# An antibody Fv against an archaeal VapC toxin

Target, a VapC family toxin from a type II toxin-antitoxin system: MTCFIDTSMFVAAYNKKDKYHSDANKILSDAFEGEYGTIYTSDYILNETITLILKRMKNVKIAKQLGNAILSSPRINLVVIDTRIVLNAYTTFIKKSYLFDSFTDYTSYEMTKEYNIEHLLSYDSDFDKVDVNRVY

Starting heavy and light variable domains: VH: EVQLVESGGGLVQPGGSLRLSCAASGFTFDAIEANWVRQAPGKGLEWVSYIIVVFDLIYYADSVKGRFTISRDNAKNSLYLQMNSLRAEDTAVYYCARLSAGEGGKSIEFHWGQGTLVTVSS VL: DIQLTQSPSSLSASVGDRVTITCQASQDVGNYLNWYQQKPGKAPKLLIYDASKLQTGVPSRFSGSGSGTDFTFTISSLQPEDIATYYCQQYKAPSSITFGGGTKVEIK

In silico complex, binder last:
């Protein structure tokens, strides 16, 4: 019924040299076809994705292209993370700091609960530590 | 104002090939999504091909699968349609249509070209 | 493919009249429905996207409503420049984009 796409999936689907590229491309195509229902992502994911491409890939053109797709695609619902989700993510971080390596991941986890996300489209295996249905 | 200009149409015999081009005139941001849409003389609109640009995800109508190939040149912000094994029923005006981000990514710009006529006839 | 049935196929109305065109989808398309205007000899022009959102620069006399399978396009006060054929288009899945058959609008 619903899915959430994180940074790892966006980058794998874009980057033809990624070892998961072919699989990510199929998963993302299936998502756009409605296989996983309504597609969500967040402004924190946008931030993380653009930052990753700028810092690690040093490719401004690609950062713009992927950012524009996330912001303006008619099929992607970008959610602005509000204070309630931030505070819940921080509480989860304080109580279970071993779960994830980034605060963005804590916010994504809270998004899965808030929006009743049935499918998390992600290559980040840290999400296997929590009760989410990861698609990879 | 951004205008899309299609080119490459013309008269071709059945079984022949044509390559259509779509170029933007004026300033625009890179396309997010692009389409080819056709209209046979006196008929309605028919979708032909679609691309989600950054992921290179490409889709075709069943009537053209295996015969038509969409492609793009990112450097020129141009879209192409290679049409092979043309049939009489492919006779139509071919439009390109693009969705692109507006200024700062806050809005959507949707543009159609004026079309190029493809006539497939002996 | 998802079939779109437009009604009526043509209509004739006076300047100032309210004009209503319907589009029925064979399957639920959510809000993934656009309305285009095409004047004779010209390319289509997007008027309404996501069922009800007015494209920038389009006069406010144009509107759209509906969701799922039943959609309505309205011209609140028909003007002479609105002579055109109007098409609905669904784009729920990128592999299956379809158009309605069109509605030709003429002035009496």
């Amino acid at each position: 019924m619903t899915c959430f796409i994180d940074t790892s999936m966006f980058v794998a689907a874009y980057n033809k040299k990624d070892k998961y590229h072919s699989d990510a491309n199929k998963i993302l195509s299936d998502a756009f076809e409605g296989e996983y229902g309504t597609i969500y992502t967040s402004d924190y994911i946008l931030n993380e994705t653009i930052t990753l491409i700028l810092k690690r890939m040093k490719n401004v053109k690609i950062a713009k292209q992927l950012g524009n797709a996330i912001l303006s695609s008619p099929r992607i619902n970008l959610v602005v993370i509000d204070t309630r989700i931030v505070l819940n993510a921080y509480t989860t971080f304080i109580k279970k700091s071993y779960l994830f390596d980034s605060f963005t991941d804590y916010t994504s986890y809270e998004m899965t609960k808030e929006y009743n996300i049935e499918h998390l489209l992600s290559y980040d295996s840290d999400f296997d530590k929590v009760d989410v249905n990861r698609v990879y | 104002e951004v205008q899309l200009v299609e080119s490459g149409g013309g008269l071709v015999q059945p079984g022949g090939s044509l390559r259509l081009s779509c170029a933007a005139s004026g300033f625009t941001f890179d396309a997010i999504e692009a389409n080819w849409v056709r209209q046979a003389p006196g008929k309605g609109l028919e979708w032909v091909s679609y691309i989600i640009v950054v992921f290179d995800l490409i889709y075709y109508a069943d009537s053209v699968k295996g015969r038509f190939t969409i492609s793009r040149d990112n450097a020129k912000n141009s879209l192409y349609l290679q049409m092979n094994s043309l049939r009489a029923e492919d006779t139509a005006v071919y439009y390109c249509a693009r969705l692109s981000a507006g200024e700062g990514g806050k809005s959507i710009e949707f543009h159609w070209g004026q079309g190029t006529l493809v006539t497939v006839s002996s | 493919d998802i079939q779109l049935t437009q009604s009526p196929s043509s209509l004739s109305a006076s300047v100032g009249d309210r004009v209503t065109i319907t589009c029925q989808a064979s399957q639920d398309v959510g809000n993934y429905l656009n309305w285009y205007q095409q004047k004779p000899g010209k390319a289509p022009k997007l008027l309404i996207y996501d069922a009800s959102k007015l494209q920038t620069g389009v006069p406010s006399r144009f509107s759209g409503s509906g969701s799922g399978t039943d959609f309505t396009f309205t011209i609140s006060s028909l003007q002479p420049e609105d002579i055109a054929t109007y098409y609905c288009q669904q784009y729920k899945a990128p592999s299956s984009i379809t158009f309605g058959g069109g509605t030709k609008v003429e002035i009496k």

The site was mostly helical. It combined a hydrophobic patch (F10, A13, Y14, L28, F32, L66, A69, I70) with polar neighbours such as E33, Q65 and N68, and the loop residues K16, P74 and R75.

Binder residues are labelled heavy or light, unlabelled residues belong to the target, and numbering is sequential along each chain. All structures and outcomes were computed, and none was confirmed by experiment. Each candidate was compared with the baseline, the best design up to that point.

## Candidate 1

Heavy I32Y and V54Q were combined with light K92D and P94Q. Originally, heavy I32 touched N68, heavy V54 met Q65 and L66, light K92 grazed F32 and R75, and light P94 lay against F32, E33 and R75.

Predicted affinity was far lower. No reliable pose emerged, leaving the cause unresolved.

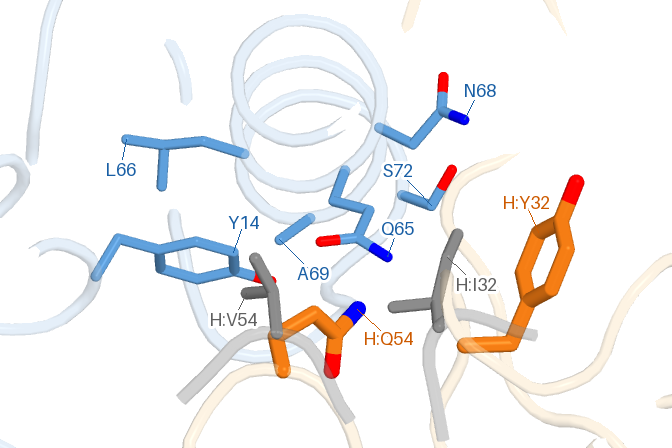
Heavy V54Q and I32Y near Q65, L66 and N68, with old side chains gray, new ones orange and target residues blue. Each close-up shows one of several predicted models, with close polar atoms joined by dashes; the text goes by what most predictions agree on, which may be fewer bonds.

## Candidate 2

The mutations were heavy I32T, F55L and Y59K, plus light Y91F. Heavy I32 had touched N68, heavy F55 occupied the hydrophobic patch, heavy Y59 hydrogen-bonded to S29, and light Y91 engaged P74 and R75.

The set was predicted to weaken binding greatly. The complex could not be modelled with confidence, though leucine may have underfilled the patch.

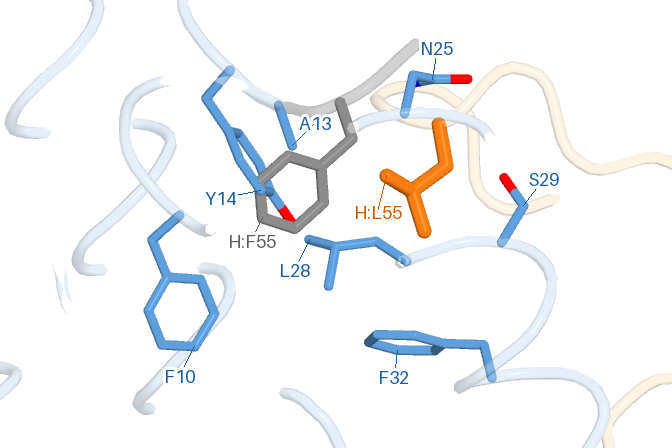
Heavy F55L among F10, Y14, L28 and F32.

## Candidate 3

Heavy I32N, heavy Y50W and light A93P replaced residues that had respectively touched N68, hydrogen-bonded to R75 and rested on E33.

This candidate was far inferior by the score. Its placement was too uncertain to explain why.

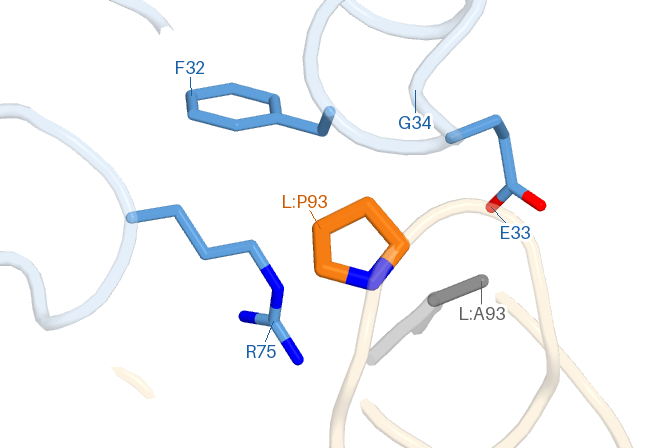
Light A93P near E33, with the variant laid onto the earlier pose.

## Candidate 4

Heavy F55W and G105P came with light A93R. Heavy F55 had packed against F10, A13, Y14, L28, F32 and L66, heavy G105 skimmed N68, L71 and S72, and light A93 touched E33.

Predicted binding was stronger, and all three mutations entered the baseline. Heavy W55 kept the old contacts, reached A69 and I70, and hydrogen-bonded to the F10 backbone. Its larger ring probably filled the patch better while supplying an NH donor. Light R93 added a hydrogen bond to the E33 backbone, whereas heavy P105 made no stable contact. Their individual contributions were not separated.

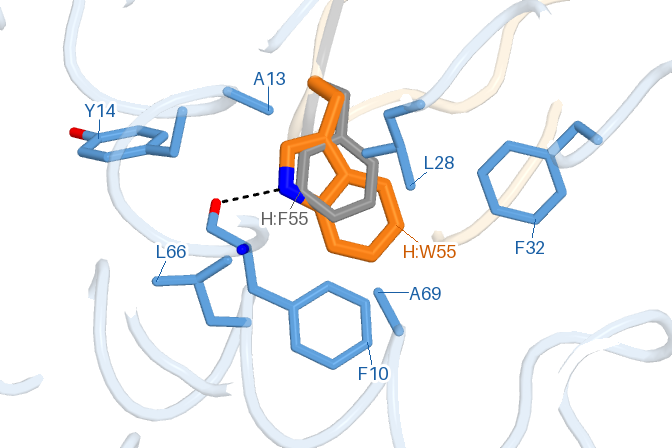
Heavy F55W among F10, Y14, L28, F32 and A69.

## Candidate 5

Heavy V54S, W55L and A101N accompanied light R93K. In the baseline, heavy V54 touched Y14, Q65 and L66, heavy W55 filled the patch, heavy A101 met N68, and light R93 bonded to the E33 backbone.

Predicted affinity was much lower. Heavy L55 packed only on L28 and F32, heavy S54 only on Q65, and light K93 lost the backbone bond. A new hydrogen bond from heavy N101 to N68 apparently could not compensate.

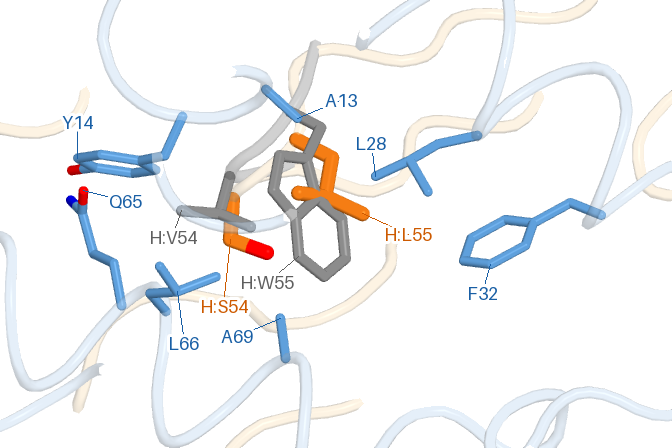
Heavy W55L and V54S near L28, F32 and Q65.

## Candidate 6

This candidate carried heavy F29D, S107D and I108L with light Y32F. Heavy F29 and S107 had no persistent target contacts, heavy I108 brushed S72, and light Y32 lay against R75.

It was superior by the score and became the baseline. Heavy L108 packed on S72, light F32 reached P74 as well as R75, and heavy P105 now touched L71. Neither aspartate made steady contact. Closer packing along this edge may have outweighed losses such as the hydrogen bond from heavy Y50 to R75.

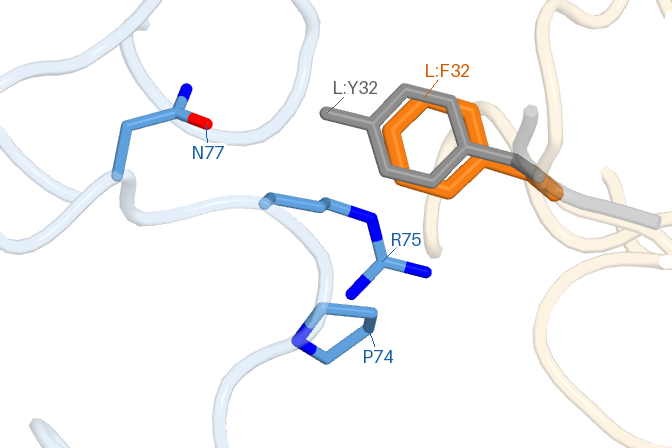
Light Y32F beside P74 and R75.

## Candidate 7

Heavy A31P, heavy L108Y and light F32K altered a glancing contact with Q65, packing on S72, and packing on P74 and R75, respectively.

Predicted affinity was essentially unchanged, so the baseline stayed. Heavy Y108 hydrogen-bonded to the S72 and S73 backbone, and light K32 to that of P74. Heavy P31 had no steady contact, and heavy D30 lost a salt bridge with K61. Gains and losses may have cancelled.

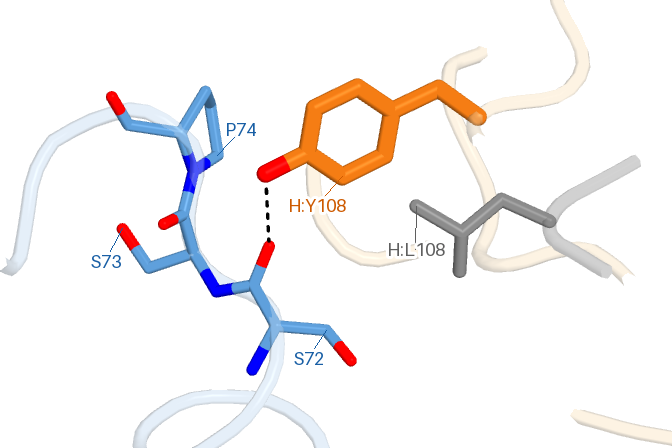
Heavy L108Y beside S72, S73 and P74.

## Candidate 8

Heavy V54H and W55Y were paired with light Y91D and R93F. The heavy residues had covered Q65 and the patch, light Y91 engaged P74 and R75, and light R93 held E33.

Predicted binding was far weaker. Heavy Y55 missed F10, F32 and I70, suggesting that an aromatic ring alone did not ensure a fit. Light D91 lost P74 and light F93 lost the E33 backbone bond, although heavy H54 gained a bond to the Q65 backbone.

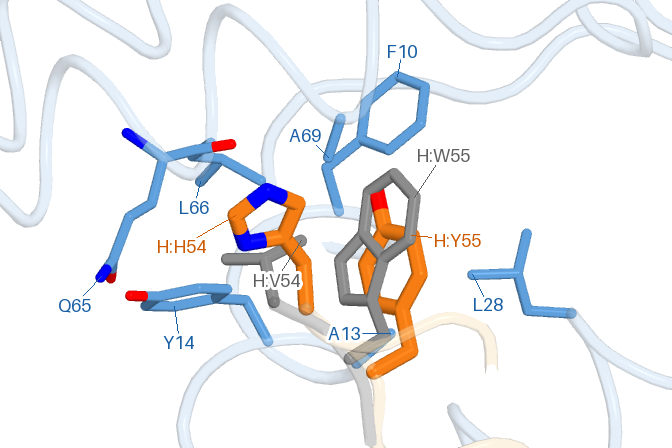
Heavy W55Y and V54H near Y14, L28 and Q65.

## Candidate 9

Heavy D56S and L99A changed residues that had grazed K16 and S72, respectively. Light F32S and R93G replaced the ring on P74 and R75 and the arginine on E33.

Together they were predicted to weaken binding sharply. None of the smaller residues held the target firmly, and light S95 lost its backbone bond to E33. The trimming probably left too little contact on the light-chain side.

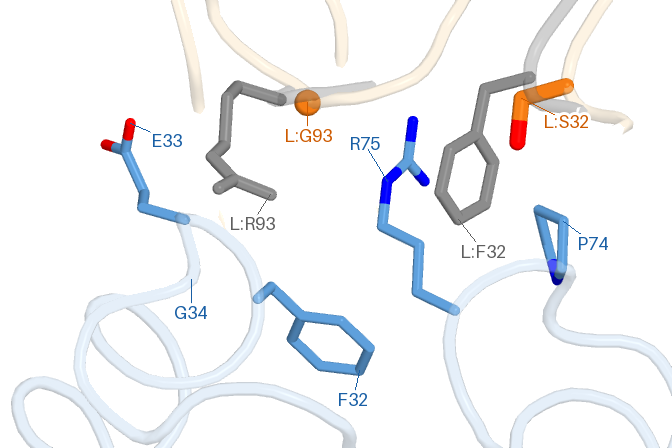
Light R93G and F32S near E33, P74 and R75.

## Candidate 10

Heavy L108T joined light F32Y and P94R. Heavy L108 had rested on S72, light F32 on P74 and R75, and light P94 on target F32, E33 and R75.

Predicted affinity was lower. Heavy T108 hydrogen-bonded to S72, while light Y32 no longer packed on P74. Light R94 bonded to the P74 backbone but gave up the proline's packing and brought positive charge close to R75, a likely source of repulsion.

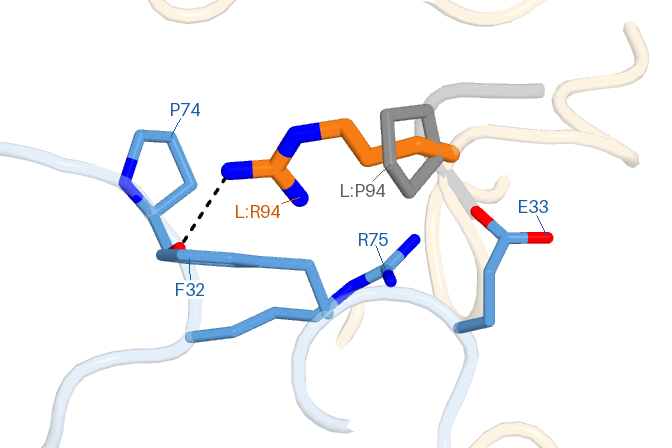
Light P94R near F32, E33, P74 and R75.

## Candidate 11

Heavy I32M, E33N and Y59V replaced, in order, a contact with N68, a marginal one with P74, and the hydrogen bond to S29.

By the score, the result was far inferior. Valine cannot reproduce tyrosine's hydroxyl bond, but without a dependable pose the cause remained open.

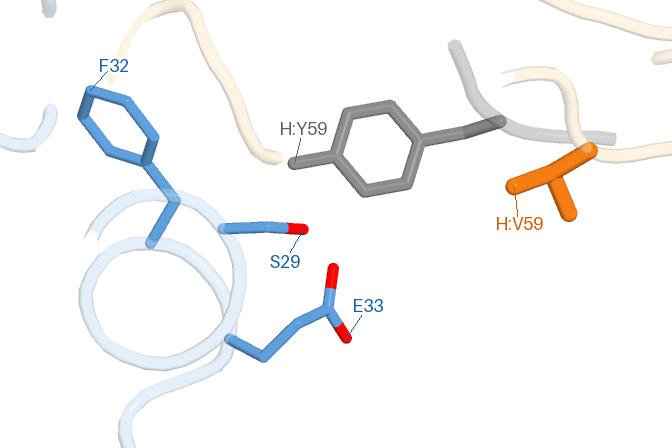
Heavy Y59V near S29, with the variant laid onto the earlier pose.

## Candidate 12

Heavy I52Y and W55I were made with light K92D. Heavy I52 had touched F32, heavy W55 spanned the patch, and the light K92 backbone bonded to R75.

Predicted binding was much weaker. Heavy Y52 added a hydrogen bond to the A69 backbone, and light D92 kept the R75 bond. Heavy I55, however, reached only A13, Y14 and L28 and lost the bonds to F10 and N25, again suggesting an underfilled patch.

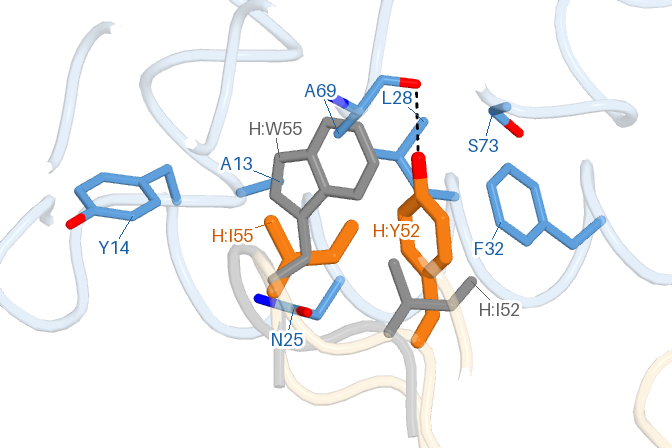
Heavy W55I and I52Y near Y14, L28, F32 and A69.

## Candidate 13

Heavy D30S and L108I accompanied light K92R and P94I. Heavy D30 had paired with K61 and touched Q65, heavy L108 met S72, light K92 bonded to R75, and light P94 contacted F32, E33 and R75.

The combination was predicted to weaken binding severely. Heavy S30 lost the salt bridge and heavy I108 moved to P74. Both new light residues kept their predecessors' contacts, but light R93 and S95 loosened their hold on E33, perhaps because proline had shaped that loop.

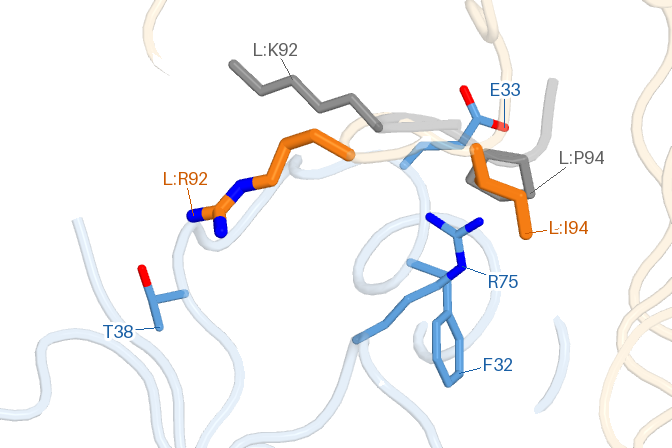
Light P94I and K92R near F32, E33 and R75.

## Candidate 14

Heavy I32F and Y59H came with light R93G and P94F. The heavy residues had contacted N68 and S29, respectively, while the light pair engaged F32, E33 and R75.

Predicted affinity was far lower. The pose shifted, putting heavy F32 on A69, heavy H59 on target E33, and light F94 on target E33, G34 and G37. The S29 bond and several R75 contacts disappeared, and light G93 scarcely reached the target. The reshaped light CDR3 may have displaced the binder.

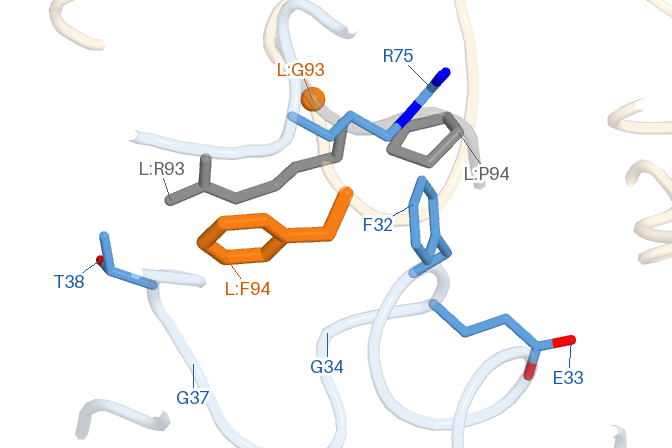
Light P94F and R93G near E33, G34 and R75, with the old binder laid onto the new pose.

## Candidate 15

Heavy W55L was combined with light F32Y, R93E and S95N. Heavy W55 had filled the patch, light F32 covered P74 and R75, and light R93 and S95 hydrogen-bonded to E33.

Predicted binding was far weaker, and no trustworthy pose was obtained. An underfilled patch and repulsion between light E93 and target E33 were plausible causes.

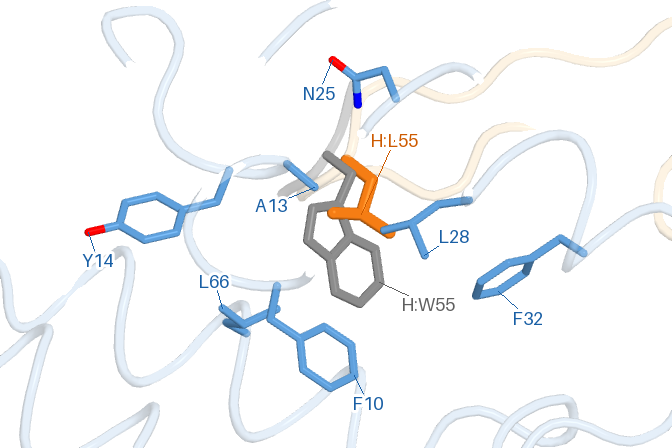
Heavy W55L among F10, Y14, L28 and F32.

## What this target wants

Candidate 6 was the best overall, with predicted binding far stronger than at the start and a confidently modelled interface. It carried heavy F29D, F55W, G105P, S107D and I108L, plus light Y32F and A93R.

Final sequences: VH: EVQLVESGGGLVQPGGSLRLSCAASGFTDDAIEANWVRQAPGKGLEWVSYIIVVWDLIYYADSVKGRFTISRDNAKNSLYLQMNSLRAEDTAVYYCARLSAGEGPKDLEFHWGQGTLVTVSS VL: DIQLTQSPSSLSASVGDRVTITCQASQDVGNFLNWYQQKPGKAPKLLIYDASKLQTGVPSRFSGSGSGTDFTFTISSLQPEDIATYYCQQYKRPSSITFGGGTKVEIK

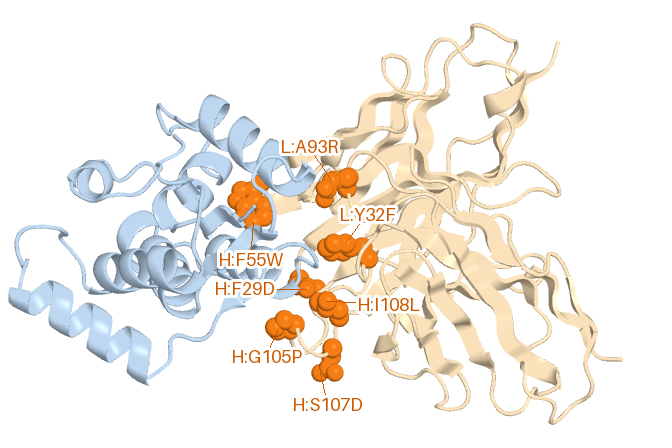
The final complex, with the target pale blue, the binder pale orange and side chains that differ from the start as orange spheres.

Because mutations came in groups, preferences at single positions are inferences. The predictions favored tryptophan at heavy 55, filling the hydrophobic patch and bonding to the F10 backbone, with nonpolar heavy I52, V54 and L57 around it. Heavy D30 supplied a negative charge for K61, heavy I32 packed on N68, and heavy Y59 offered a hydroxyl to S29.

On the light chain, they favored arginine at 93 and serine at 95 for hydrogen bonds to E33, compact proline at 94, and a ring at 91 against P74. Light F32 and heavy L108 suited the edge from S72 to R75, although lysine and tyrosine, respectively, were tolerated there in one combination.

The predictions argued against leucine, isoleucine or tyrosine at heavy 55, against replacing light P94 or R93, and against trading broad packing for scattered new hydrogen bonds.